Side-chain swaps in a minibinder against a helix-turn-helix regulator

The target was a helix-turn-helix transcriptional regulator from a Bacteroidota bacterium, or possibly one domain of it, and the binder was a 92-residue miniprotein. All structures were generated by a model, and effects on binding were predicted from those interfaces rather than measured.

Target sequence: MDIGNKIRKIREIKNITRETMAEALQMSLSGYGKIESNISKPSLNKLEEISKTLDMPLSELLTFDEQQIIINTFHKENNGNGGAGIIINETDQFDKERALYEQLIASLREQIEVLKGNKME

Starting design: SDAEWARIVQRGLNGFRDHLIELLAEEGWTLKSFDYNPDSSIATMIIVDENGDEDLVNALFNLDPDKATEAEVSRRMRKAAIDIVEILRAQQ

The binder's third strand lay along a target strand, with backbone hydrogen bonds joining binder residues 54, 56, 58, 60 and 62 to the target's Lys76, Phe74, Asn72, Ile70 and Gln68. On one face of this shared sheet, the binder's Leu60 and Ile42 met a target helix around Lys9 and Ile13. On the other, the binder's second helix covered the target's Ile69, Ile71 and Thr73.

1. The first design changed the binder's Ala59 to Arg, Lys67 to Leu and Gln91 to Tyr, and was predicted to diminish binding sharply. No reliable complex emerged. Ala59 had only grazed the target's Ile13, Ile70 and Ile71, greasy surroundings for a long, charged side chain. Lys67 had touched the target's Gln67, and Gln91 had hydrogen-bonded to its Thr73 and His75. Any of the swaps could have been responsible.

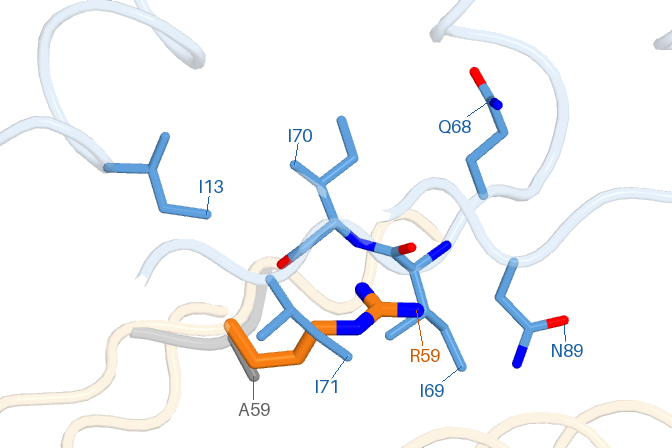
Ala59 to Arg, laid onto the earlier pose near the target's Ile13, Ile70 and Ile71, with the old side chain gray, the new one orange and target residues blue. Throughout, dashed lines are the polar contacts of just the one model drawn; the text follows the consensus of the predictions, so the two can differ.

2. Swapping Leu60 to Phe, on the third strand, was predicted to diminish binding. Leucine had nestled among the target's Lys9, Ile13, Phe64 and Ile70, whereas the variant could not be placed with confidence. Both side chains are hydrophobic, so the rigid ring may have been the wrong shape. The starting design remained the best.

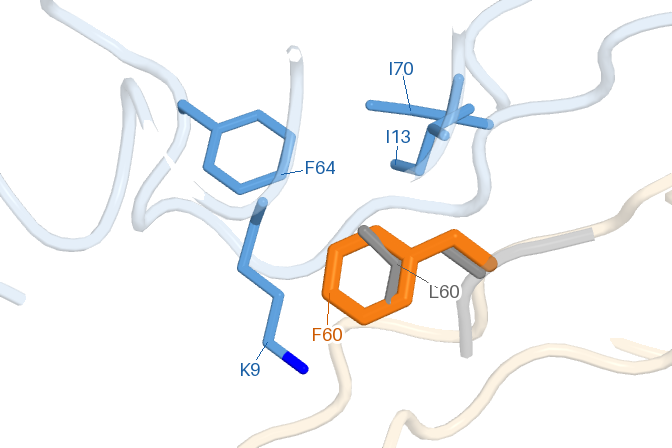
Leu60 to Phe, with the target's Lys9, Ile13, Phe64 and Ile70.

3. Arg76 to Met, in the binder's second helix, was predicted to boost binding. Arginine had hydrogen-bonded to the backbone of the target's Gln67 and Asn89 while leaning on Gln67 and Ile69. Methionine gave up those bonds, kept the close contacts and also reached Glu90. A flexible, uncharged chain probably sat more comfortably against Ile69. This became the best design so far, and Met76 was carried forward.

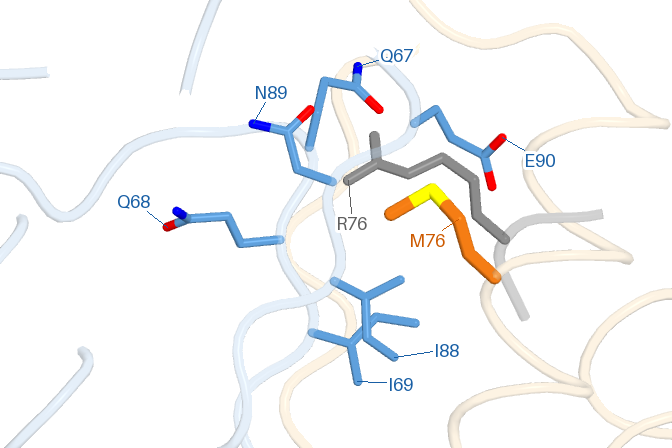
Arg76 to Met, with the target's Gln67, Ile69, Asn89 and Glu90.

4. Changing Leu56 to Tyr on the third strand was expected to diminish binding. Tyrosine preserved the backbone bond and side-chain contact with the target's Phe74 and added contact with its Lys76, which also formed a salt bridge with the binder's Glu54. The binder's Gln91 no longer rested on the target's His75, but the contacts did not clearly explain the decline. Leu56 stayed.

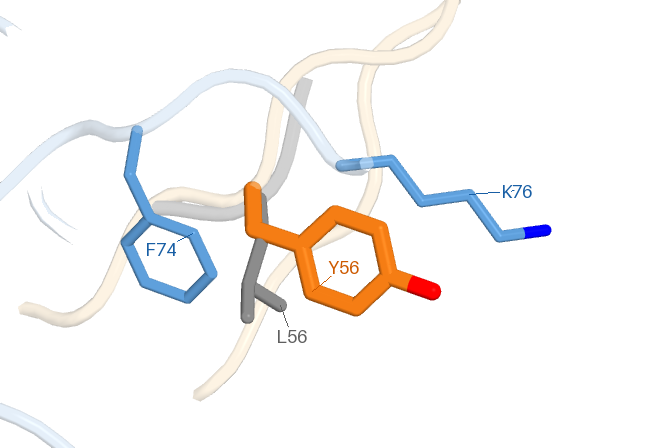
Leu56 to Tyr beside the target's Phe74 and Lys76, with the old binder laid onto the new pose.

5. With Asn58 to Thr, Arg75 to Asn and Gln91 to Leu, the prediction was for greatly diminished binding. The model found no convincing arrangement. Asn58 had hydrogen-bonded to the target's Asn15 and the backbone of Ile13, Arg75 had formed a salt bridge with its Glu90, and Gln91 had bonded to its Thr73 and His75. The rejected design put all these polar links at risk, so no single swap could be blamed.

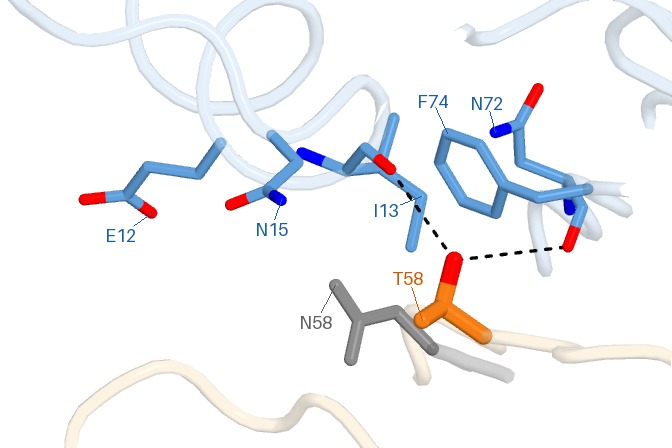
Asn58 to Thr, with the target's Ile13, Asn15, Asn72 and Phe74.

6. Asn62 to Leu and Leu63 to Phe, where the third strand ran into a loop, were together predicted to boost binding. Asn62 had touched the target's Lys9 and Phe64 and bonded to the backbone of Asp65, Gln67 and Gln68. Leucine kept the Gln68 bond and settled against Met1, Lys6 and Gln68. Leu63 had only brushed the target's Gln67, whereas phenylalanine lay against both Gln67 and Ile69. Better nonpolar coverage plausibly helped, though the credit could not be divided. Both swaps joined the best design so far.

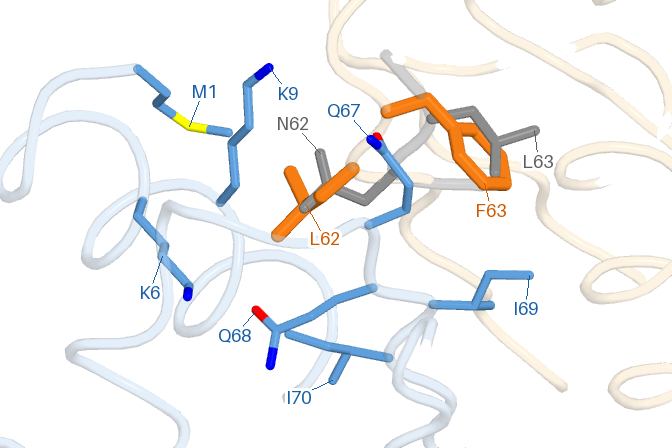
Asn62 to Leu and Leu63 to Phe, with the target's Met1, Lys6, Gln67, Gln68 and Ile69.

7. Ile82 to Thr, in the second helix, boosted predicted binding. Neither side chain made lasting contact with the target. Elsewhere, the binder's Glu72 came against the target's Glu90, its Asp53 moved away from the like-charged Glu77, and its Ile87 lost touch with Thr73. The smaller, more polar residue may have acted indirectly, but the cause was unclear. Thr82 was kept.

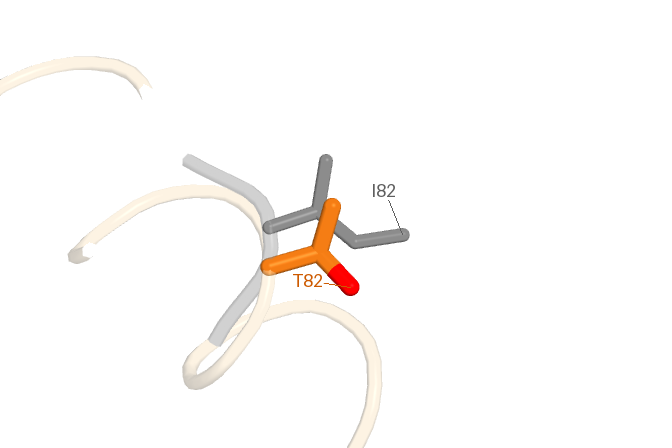
Ile82 to Thr, with no target residue close enough to be drawn.

8. A design combining Leu56 to Val, Asp83 to Arg and Ile87 to His was predicted to boost binding. Valine, a good strand former, held on to the target's Phe74 and reached its Lys76, which formed a salt bridge with the binder's Glu54. Tyr56 had made the same gains in a design that fared worse, so they were unlikely to be the whole explanation. In the second helix, Arg83 extended aspartate's contact with the target's Ile86 to Ile88, probably using its long aliphatic stem. His87 still touched Ile86, left Ala84 and hydrogen-bonded to Thr73. All three swaps were carried forward, their separate contributions unknown.

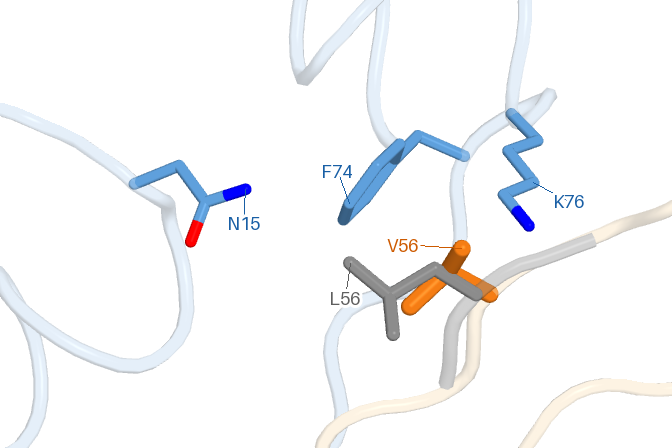
Leu56 to Val, with the target's Asn15, Phe74 and Lys76.

9. Predicted binding diminished steeply when Phe61 was swapped to Ser on the third strand. The ring had rested on the target's Ile69, while serine hardly reached Ile69 or Gln68. The binder's Ser40 and Asn58 also lost hydrogen bonds to the target's Lys9 and Ile13. A small polar group probably left a gap in the hydrophobic cluster, and Phe61 was retained.

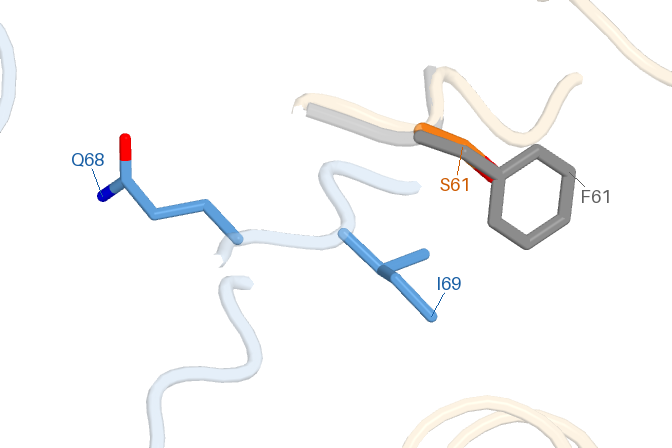
Phe61 to Ser, with the target's Gln68 and Ile69.

10. Ser41 to Thr, on the second strand, left predicted binding essentially unchanged. Both residues only skimmed the target's Lys9, so the extra methyl group apparently had little to engage. The best design so far kept Ser41.

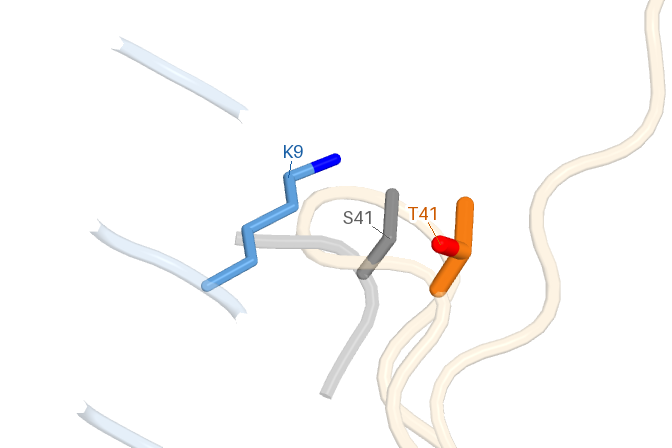
Ser41 to Thr, with the target's Lys9.

11. Returning the binder's Met76 to Arg was predicted to diminish binding greatly. Methionine by now touched the target's Gln67, Gln68, Ile69, Ile88, Asn89 and Glu90. Arginine gained a salt bridge with Asp92 and hydrogen bonds to the backbone of Gln67 and Glu90, but lost contact with both isoleucines. As in design 3, polar bonds seemed a poor exchange for nonpolar fit here, and Met76 stayed.

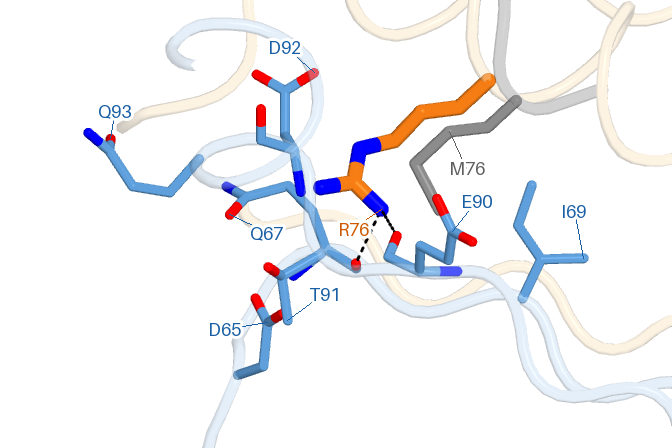
Met76 to Arg, with the target's Gln67, Ile69, Glu90 and Asp92.

12. For Leu62 to Arg, the model predicted heavily diminished binding. It offered no trustworthy pose. Leucine had fitted against the target's Met1, Lys6 and Gln68, and a longer, positive side chain beside Lys6 could have caused both crowding and repulsion. The swap was discarded.

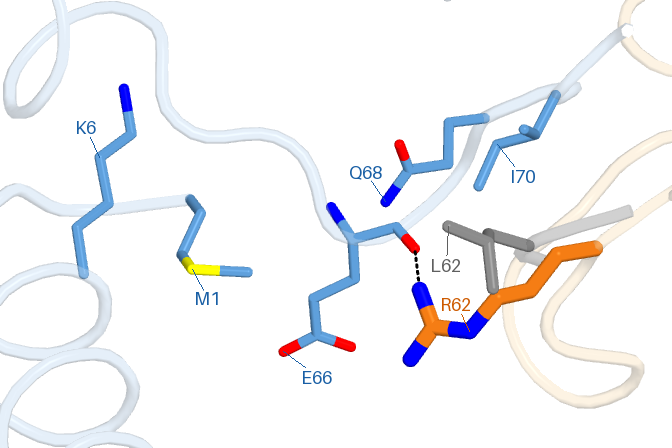
Leu62 to Arg, with the target's Met1, Lys6 and Gln68.

13. Ala59 to Ser, on the third strand, was predicted to diminish binding severely. Alanine had made only faint contact with the target's Ile70 and Ile71, yet the variant had no dependable binding arrangement. Those contacts said little about so large an effect, although a hydroxyl may have been costly to bury among nonpolar groups. That would also fit the result for the design containing Arg59. Alanine was kept.

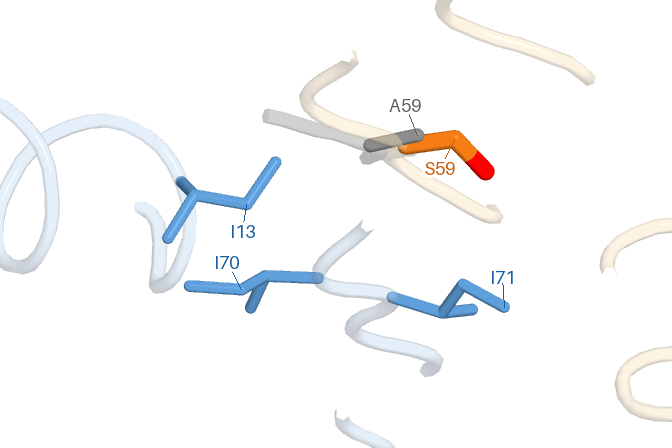
Ala59 to Ser, with the target's Ile13, Ile70 and Ile71.

14. Swapping the binder's Met76 to Tyr led to much diminished predicted binding. Tyrosine kept most of methionine's neighbors and hydrogen-bonded to the target's Glu90, but lost Gln68. The binder's Asp55 and Glu72 also parted from the target's His75 and Glu90. These modest changes did not fully explain the drop, though a stiff ring may have fitted less well than a pliable chain. Met76 remained.

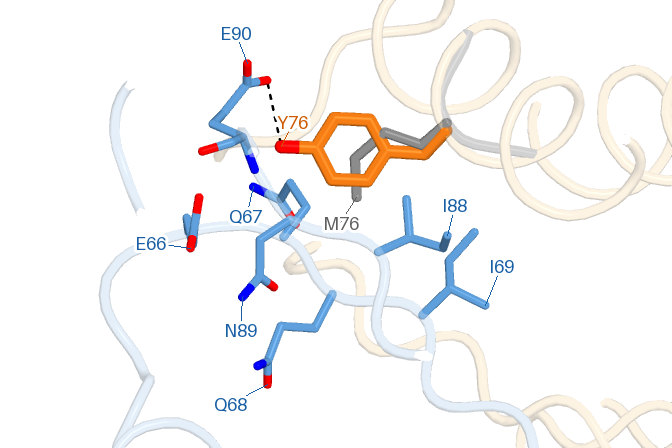
Met76 to Tyr, with the target's Gln68, Ile69, Ile88 and Glu90.

15. Ser41 to Ala, Asp55 to Ser and Asn58 to Lys were jointly predicted to diminish binding by a wide margin. Ala41 lost serine's light touch on the target's Lys9, and Ser55 scarcely met His75, where aspartate had rested. Lys58 kept the backbone pairing with the target's Asn72 and reached Asn15 and Phe74, but gave up asparagine's contact and hydrogen bond with Ile13. The binder's Leu62 also left the target's Met1 and Lys6. A looser hold on the target helix was one possible cause, and none of the swaps was adopted.

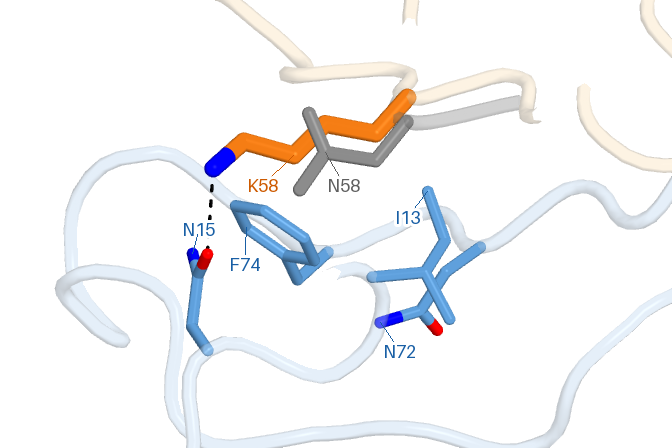
Asn58 to Lys, with the target's Ile13, Asn15, Asn72 and Phe74.

16. Val57 to Leu and Asp64 to Glu together diminished predicted binding. On the third strand, leucine added the target's Ile71 to valine's contact with Thr73, while the neighboring Asp55 lost touch with the target's His75. In the loop, Glu64 kept the backbone bond to the target's Gln67 but came near its negatively charged Asp65. Repulsion or a poorer strand fit could have been at work, and neither swap was kept.

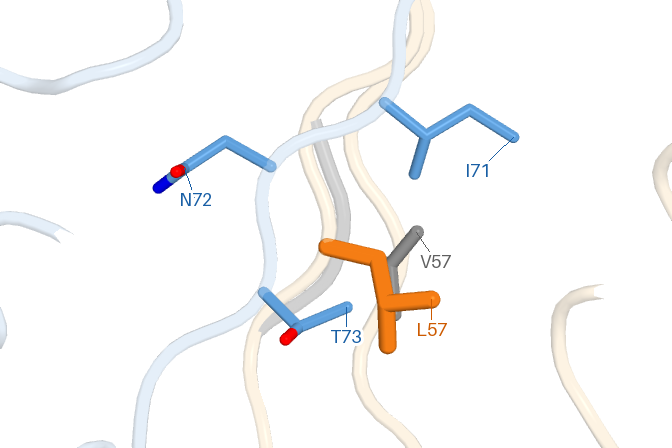
Val57 to Leu, with the target's Ile71, Asn72 and Thr73.

The best design overall was design 8, which carried Leu56 to Val, Asn62 to Leu, Leu63 to Phe, Arg76 to Met, Ile82 to Thr, Asp83 to Arg and Ile87 to His. It was predicted to bind far better than the starting design, through a confidently modelled interface.

Final design: SDAEWARIVQRGLNGFRDHLIELLAEEGWTLKSFDYNPDSSIATMIIVDENGDEDVVNALFLFDPDKATEAEVSRMMRKAATRIVEHLRAQQ

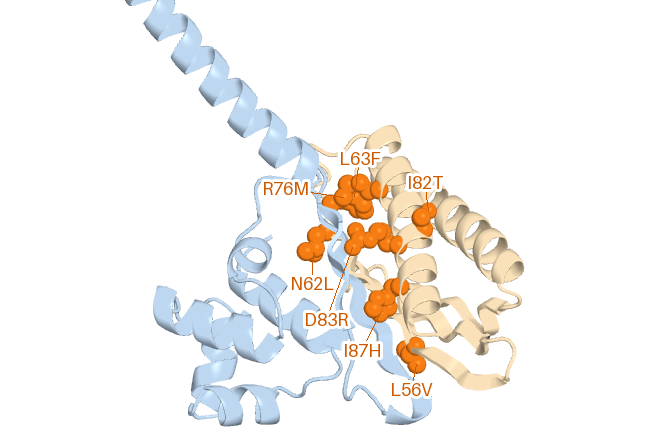
The final complex, with the target pale blue, the binder pale orange and the side chains that differ from the start as orange spheres.

For this target, the predictions favored a binder strand paired along the target's Gln68 to Lys76, with well-fitted nonpolar side chains on both faces. The clearest preferences on the binder were for flexible Met76 against the target's Ile69 and Ile88, aromatic Phe61 over Ile69, Leu60 against Lys9 and Ile13, and small, nonpolar Ala59. Leu62 near the target's Met1 and Lys6 and Phe63 over its Gln67 and Ile69 were favored as a pair. Val56, Arg83 and His87 were supported only as a group, and Thr82 helped without touching the target. Both designs that replaced Asn58, which hydrogen-bonded to the target's Ile13 backbone, fared badly, though each held other swaps.

The predictions argued against serine at binder positions 59 and 61, arginine at 62 and 76, and aromatic rings at 56, 60 and 76. At position 76 especially, new hydrogen bonds or a salt bridge did not make up for losing a well-shaped hydrophobic side chain.